# Side-chain replacements in a nanobody designed against an excisionase family protein

The starting design is a 117-residue nanobody (VHH) that lies along a helical stretch of its target, an excisionase family DNA binding protein from Micrococcaceae. None of the binders described here has been made or assayed, and all structures and binding effects are predictions.

Target: MRFMRLDDVAEELGVTVSLVRNLVKTGELPAIQVGGRGMWRVEREDFEQYIQRQREAAQAAAAKYREENDVELDA

Starting nanobody: EVQLVESGGGLVQPGGSLTLSCAASGFTISGHYMAWYRQAPGKKRELVAFINLVNITEYMDSVKGRFTISRDNAKNSVYLQMNSLRAEDTAVYYCAAHNDDIGFTSWGQGTLVTVSS

Structure prediction before any mutation:
Amino acid sequence: MRFMRLDDVAEELGVTVSLVRNLVKTGELPAIQVGGRGMWRVEREDFEQYIQRQREAAQAAAAKYREENDVELDA
Amino acid sequence: EVQLVESGGGLVQPGGSLTLSCAASGFTISGHYMAWYRQAPGKKRELVAFINLVNITEYMDSVKGRFTISRDNAKNSVYLQMNSLRAEDTAVYYCAAHNDDIGFTSWGQGTLVTVSS
Repeated sequence: MRFMRLDDVAEELGVTVSLVRNLVKTGELPAIQVGGRGMWRVEREDFEQYIQRQREAAQAAAAKYREENDVELDA
Repeated sequence: EVQLVESGGGLVQPGGSLTLSCAASGFTISGHYMAWYRQAPGKKRELVAFINLVNITEYMDSVKGRFTISRDNAKNSVYLQMNSLRAEDTAVYYCAAHNDDIGFTSWGQGTLVTVSS
């Protein structure tokens, strides 16, 4: 399946369709609009790239929070 | 008025399981990165598990495969399922919400987990 509906994306992520629609509106998840009435389609390759970007971002955020929230003994 | 309240801590034997819960009030967790931290006596507080807005998770190496973080936006709650517990997991566990919009982190009061025979 080359193109996914937003509810397919929501199901794979385990989130609401409303959240996925917001990702499309912010441009964070690339999508094409079919018929000009908010009928969105997401290419499977674009979804997989989004997932990879999210994994990298989560790793970076986790690393940042580890540094910011560690209790150091160097007082 | 942002509050995070942890529960589910207690005494458990090695190899046992616990589920920690974190109920949020004063804000909706759906827009936040959520995390569990722990602090053992004499050690620095460390990030245990992290979950972003789209359910991508990260774990510290020593808990991978044993702990699972999850969120339930409808209940405004975050969970930490802890399996195969070890003595080294003994710590006070804290729920945290990271608000990237204002660079603010909210902390719970913590719940004690003791793993002892």

Residues are numbered sequentially along each chain, without an antibody scheme. Much of the interface comes from the binder's CDR2. Its N55 hydrogen-bonds to the backbone of target L13 and G14, while its N52, V54 and I56 gather around target Q54. Binder F50 covers target A58, A61, A62 and Y65, and binder E58 hydrogen-bonds to target Q59. Binder Y33 in CDR1 and H98 and D100 in CDR3 converge on target Y65. From the framework, L47 rests on target A62 and R66, Y37 and W107 meet target N69, and K44 pairs with target D70. This design is the first lead.

## 1. N55Y

If the binder is given N55Y, it is predicted to bind the target far worse. The small CDR2 amide hydrogen-bonds to the backbone of target L13 and G14, whereas the tyrosine variant has no reliable pose. A bulky ring probably cannot reproduce those close-range bonds.

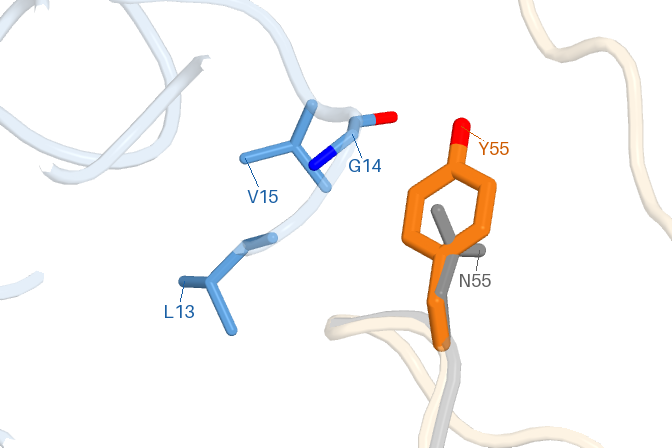
N55Y laid onto the earlier design's pose, with the old side chain gray, the new one orange and target L13, G14 and V15 blue. Throughout, dashed lines are the polar contacts of just the one model drawn; a bond that most other predictions lack is treated as absent in the text.

## 2. F50Y/E58N/H98W

Of the current lead and the F50Y/E58N/H98W variant, the better predicted binder is the lead, by a wide margin. The variant cannot be placed with confidence. It adds a hydroxyl where F50 covers the target's alanines, shortens the side chain that bonds to target Q59, and enlarges the ring against target Y65. Any of these could be responsible.

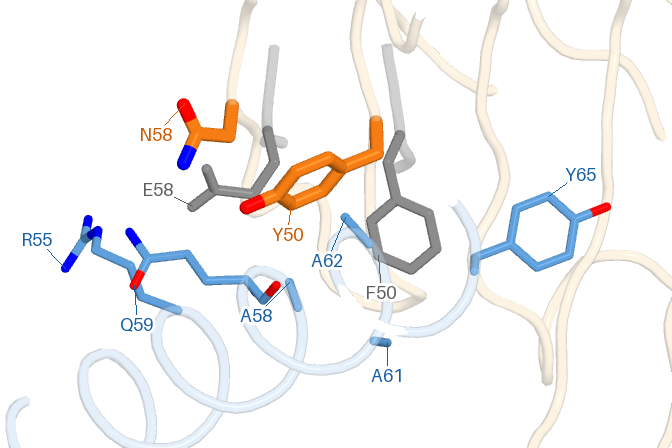
F50Y and E58N with target A58, Q59, A61, A62 and Y65.

## 3. F50L/N55V/Y59W

It seems that F50L/N55V/Y59W, placed in the current lead, is highly unfavorable to predicted binding. No dependable pose emerges. Leucine replaces the ring over the target's alanines, and tryptophan replaces a tyrosine that only grazes target R66. Valine cannot make the side-chain hydrogen bonds of binder N55, a plausible cause given variant 1, though it is not isolated here.

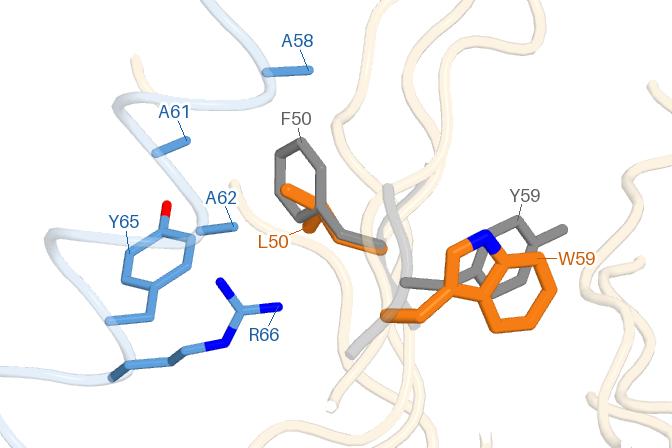
F50L and Y59W with target A58, A61, A62, Y65 and R66.

## 4. L53I/H98F/D100E

It would seem that L53I/H98F/D100E leaves predicted affinity lower. In the lead, binder H98 packs against target Y65 and binder D100 hydrogen-bonds to it, while binder L53 scarcely reaches target L19. Altering both CDR3 contacts may disturb the fit around the tyrosine, but the variant's pose is too uncertain to tell.

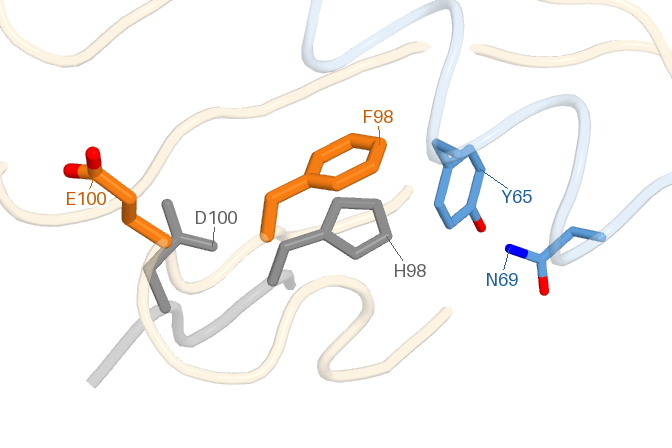
H98F and D100E with target Y65 and N69.

## 5. V54Q

Given V54Q, the binder is expected to bind much more weakly. This CDR2 valine sits against target Q54, and with glutamine in its place the binder finds no convincing position. The site appears to suit a compact, nonpolar side chain better than a long, polar one.

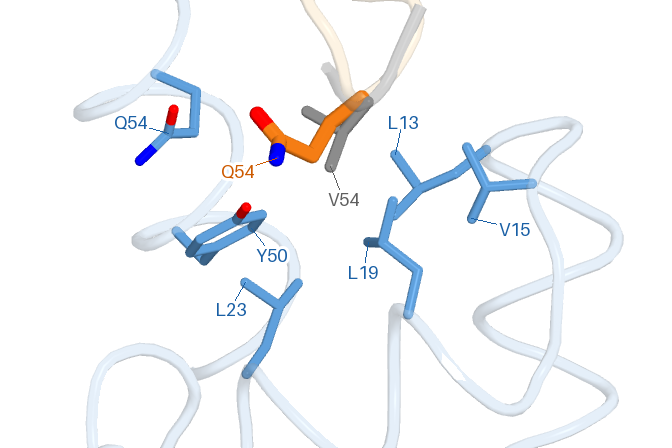
V54Q with target L13, V15, L19, L23, Y50 and Q54.

## 6. G31N/H98L/T105R

Between the current lead and G31N/H98L/T105R, the better predicted binder is the variant. Binder T105 has no steady contact, but arginine at this CDR3 position forms a salt bridge with target E68 and lies against target Y65, V71 and L73, despite the like charge of target K64 nearby. Binder L98 keeps the packing on target Y65, and CDR1 position 31 makes no lasting contact before or after.

Elsewhere, binder D100 gains packing on target Y65, binder W107 trades target N69 for L73, and binder Y37 loses its hold on N69. The arginine's new contacts are the most visible explanation, although this variant cannot apportion credit. All three replacements are carried forward.

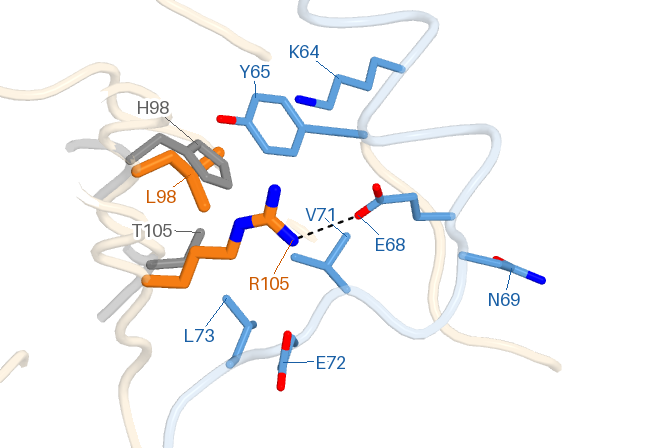
T105R and H98L with target K64, Y65, E68, V71 and L73.

## 7. N55H/I56L/E58Q

In the current lead, N55H/I56L/E58Q appears strongly unfavorable to modelled binding. It changes three CDR2 contacts together: N55 on the target backbone, I56 against target I51, Q54, R55 and A58, and E58 bonded to target Q59. No trustworthy pose remains. Histidine can form hydrogen bonds, but perhaps not with the geometry of asparagine, and the other replacements may also contribute.

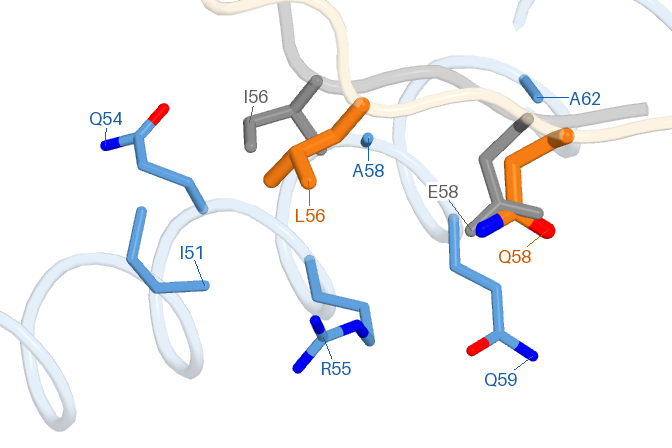
E58Q and I56L with target I51, Q54, R55, A58 and Q59.

## 8. R105T

It would seem that R105T lowers the computed affinity. Restoring threonine removes the salt bridge to target E68 and this position's packing on target Y65, V71 and L73. Binder Y33 also takes over from D100 in packing against target Y65. This single reversion shows that the arginine itself contributes, probably through its reach and positive charge, and the lead retains it.

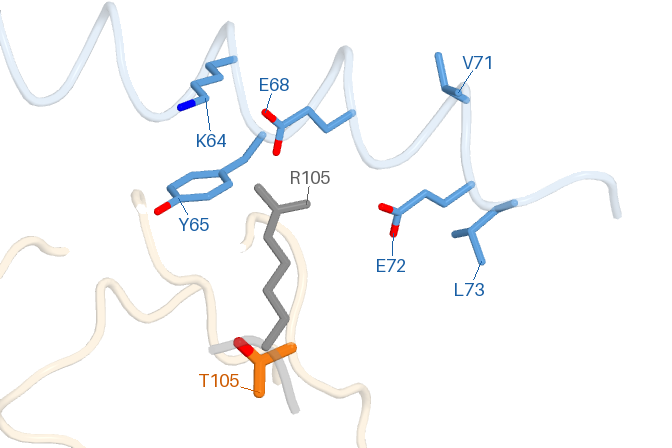
R105T with target K64, Y65, E68, V71 and L73.

## 9. S30R/L53I/R105S

If the binder receives S30R/L53I/R105S, it is predicted to bind far worse. Its placement becomes uncertain. Serine is short and uncharged, so it cannot replace the salt bridge to target E68. In the lead, binder S30 has no stable contact and binder L53 only brushes target V15 and L19, so the contacts say little about their share of the loss.

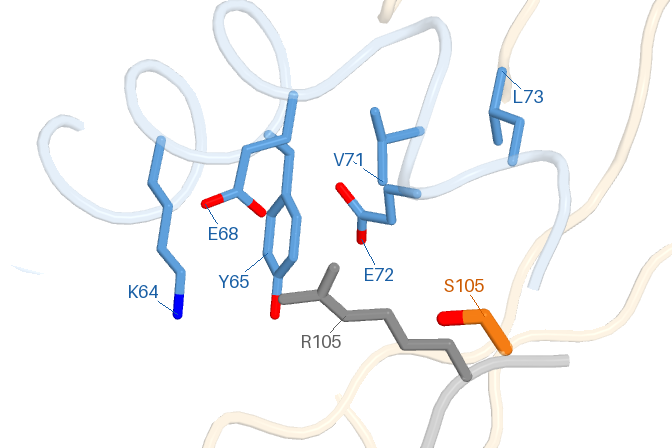
R105S with target K64, Y65, E68, V71 and L73.

## 10. N55I/L98M/R105N

Of the current lead and N55I/L98M/R105N, the lead is by far the better modelled binder. The variant, which has no clear pose, gives up both the amide that bonds to target L13 and G14 and the charge that pairs with target E68. Those losses could suffice, leaving the effect of methionine near target Y65 unknown.

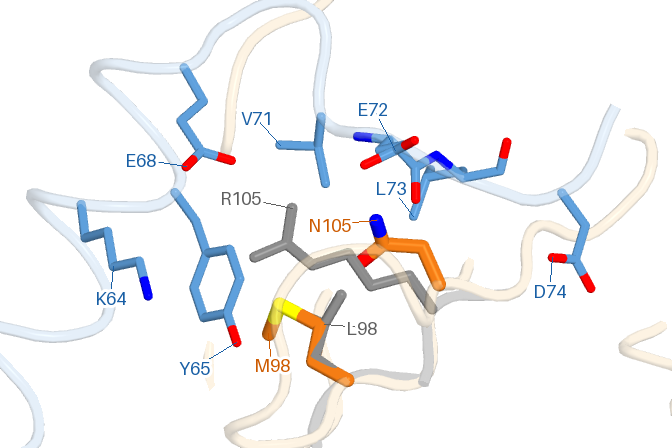
R105N and L98M laid onto the earlier design's pose, with target K64, Y65, E68 and L73.

## 11. Y33N

It seems that Y33N, placed in the current lead, is inconsequential for predicted binding. Tyrosine and asparagine at this CDR1 position both merely skim target Y65. A new backbone hydrogen bond between binder R45 and target N69 may offset two losses, the packing of binder F50 on target A62 and the salt bridge from binder D100 to target K64. The lead is unchanged.

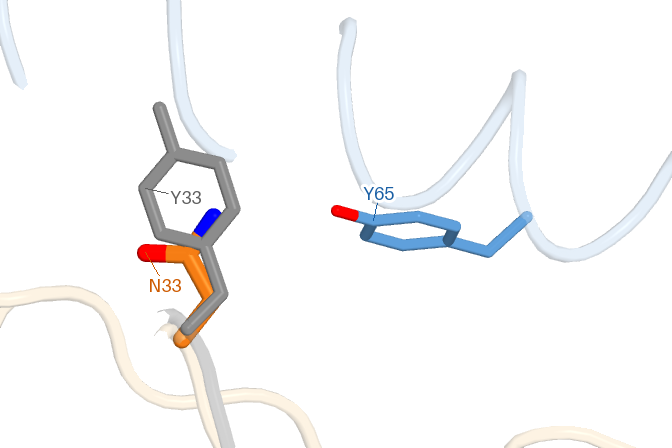
Y33N with target Y65.

## 12. N55H/L98V/R105I

N55H/L98V/R105I would seem to leave predicted affinity much lower. No binding position is well supported. Isoleucine offers a nonpolar surface but no charge for target E68, valine shortens the side chain facing target Y65, and histidine again displaces the amide at the target backbone. Their separate effects cannot be resolved.

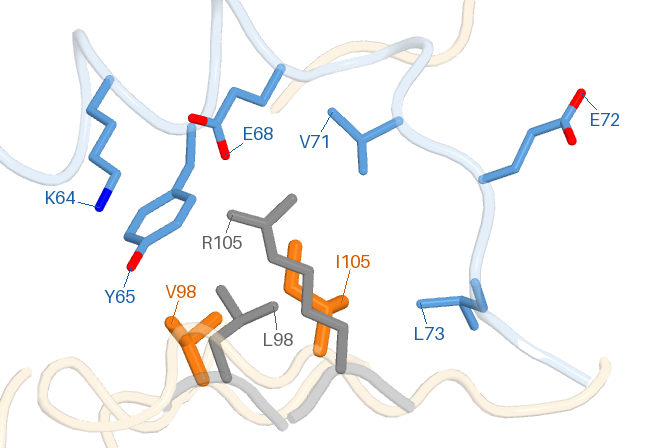
R105I and L98V with target K64, Y65, E68, V71 and L73.

## 13. F50L/L53I/E58V

If the binder is given F50L/L53I/E58V, it is expected to bind the target better. Binder V58 loses the glutamate's hydrogen bond to target Q59 but still packs against target A58, Q59 and A62. Binder L50 covers only target A61 and A62, and binder I53 remains at the fringe of target V15 and L19. The pose shifts: binder Y33 meets target A58, and binder Y37 and F104 engage target Y65, while binder D100 lets go of target K64 and Y65.

Compact aliphatic groups may fit this alanine-rich face better and avoid the cost of partly burying a carboxylate. No replacement is isolated, but F50L and L53I, seen earlier in losing combinations, are evidently acceptable in this one. The variant becomes the current lead.

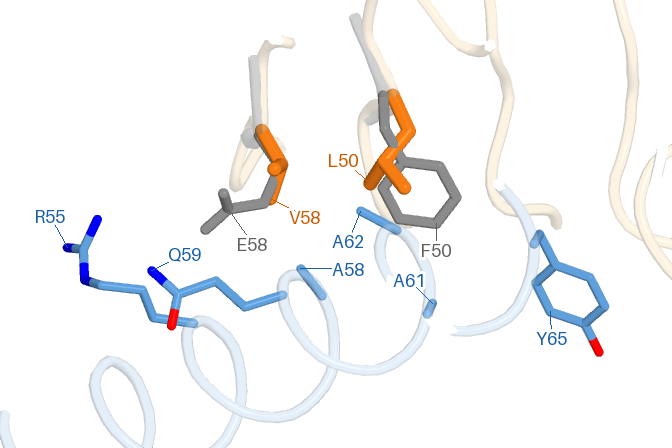
E58V and F50L with target A58, Q59, A61, A62 and Y65.

## 14. Y33N

Of the current lead and its Y33N variant, the better predicted binder is the variant. In this lead, binder Y33 rests on target A58 and A61, whereas asparagine hydrogen-bonds to target Y65. The pose shifts again, with framework R45 bonding to target N69 and framework K44 replacing it against target L73. Binder Y37 loses its bond to the backbone of target Y65, and binder V54 leaves target Y50.

The same replacement makes no appreciable difference in variant 11, which suggests that the remodelled CDR2 lets the short amide reach its partner. Y33N is carried forward.

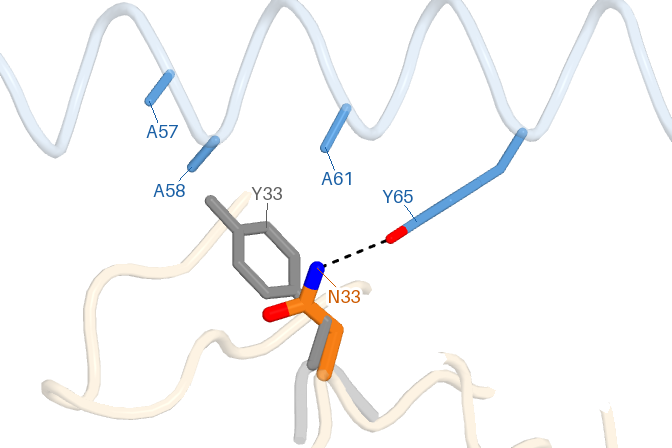
Y33N with target A57, A58, A61 and Y65.

## 15. L50P/N52I/V58I

Placed in the current lead, L50P/N52I/V58I seems very unfavorable to computed binding. The variant lacks a credible pose. Proline may distort the strand that presents binder L50 to target A61, A62 and Y65, and isoleucine cannot keep the hydrogen bond from binder N52 to target Q54. Either could mask the effect of added bulk at binder position 58.

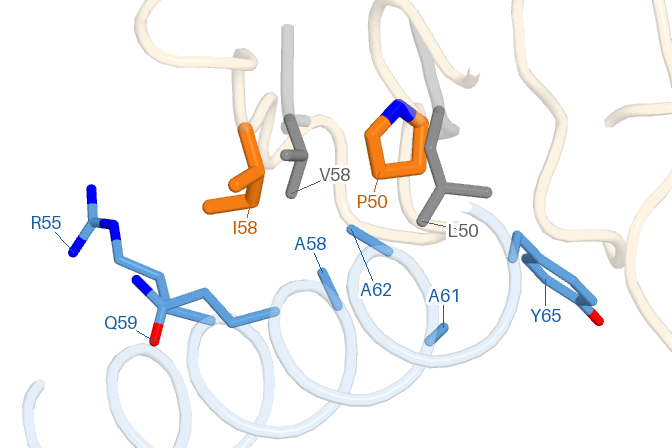
V58I and L50P with target A58, Q59, A61, A62 and Y65.

## 16. N33D/L50F/R105T

It would seem that N33D/L50F/R105T leaves modelled affinity far lower. Binder D33 loses the hydrogen bond to target Y65, and binder T105 loses the salt bridge to target E68. Binder F50 adds contact with target A58, but framework K44 leaves target L73, and framework R45 loses a hydrogen bond to target N69 and a salt bridge to target E72. The wider aromatic contact apparently does not make up for the lost polar ones.

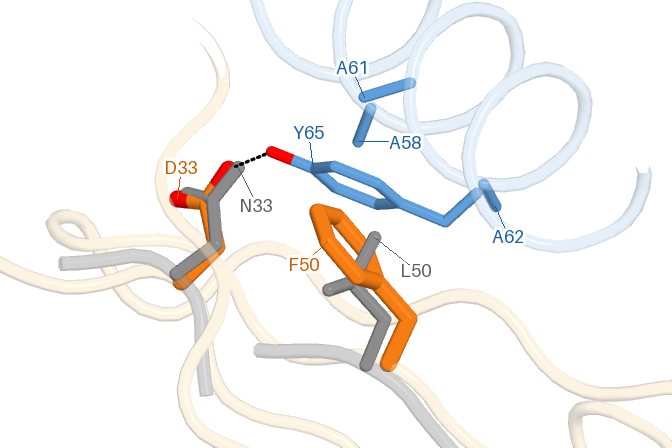
L50F and N33D with target A58, A61, A62 and Y65.

## 17. N33W/N52I/V54D

With N33W/N52I/V54D, the binder is predicted to bind much worse. It has no reliable placement. The amides that bond to target Y65 and Q54 are both gone, and a charge replaces the valine lying against target L13 and Q54. The result agrees with variant 5 in suggesting that binder position 54 prefers a nonpolar group, though all three replacements may matter.

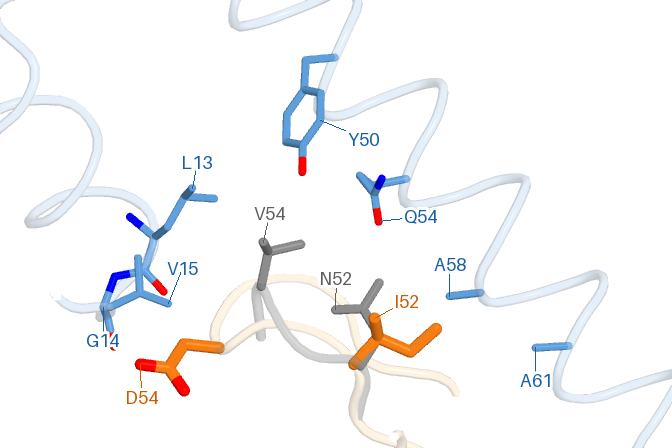
V54D and N52I laid onto the earlier design's pose, with target L13, Y50, Q54 and A58.

## The final design and what the target favors

The best design is variant 14, which carries G31N/Y33N/F50L/L53I/E58V/H98L/T105R. Its interface is modelled with confidence, and it is predicted to bind far better than the starting design.

Final nanobody: EVQLVESGGGLVQPGGSLTLSCAASGFTISNHNMAWYRQAPGKKRELVALINIVNITVYMDSVKGRFTISRDNAKNSVYLQMNSLRAEDTAVYYCAALNDDIGFRSWGQGTLVTVSS

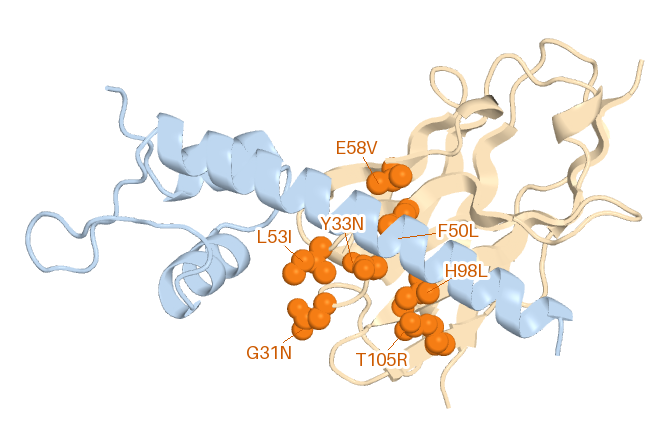
The whole final complex, with the target pale blue, the binder pale orange and side chains that differ from the start as orange spheres.

The predictions favor a nonpolar center flanked by precisely placed polar groups. Binder L47, L50, I56 and V58 cover the helical face around target A58, A61 and A62 with aliphatic side chains. On one side, asparagines at binder positions 52 and 55 bond to target Q54 and to the backbone of target L13 and G14, respectively, with a small hydrophobic residue at binder position 54. On the other, binder N33, L98 and D100 surround target Y65, binder R105 pairs with target E68, and framework R45 engages target N69 and E72.

Single replacements give the firmest support to binder V54, N55 and R105, and to N33 once CDR2 is remodelled. Binder N31 and I53 make little or no contact and have no demonstrated benefit of their own. The predictions argue against replacing binder N55, making position 54 polar or removing the positive charge at 105. Less directly, they also disfavor proline at binder position 50 and loss of the amide at 52.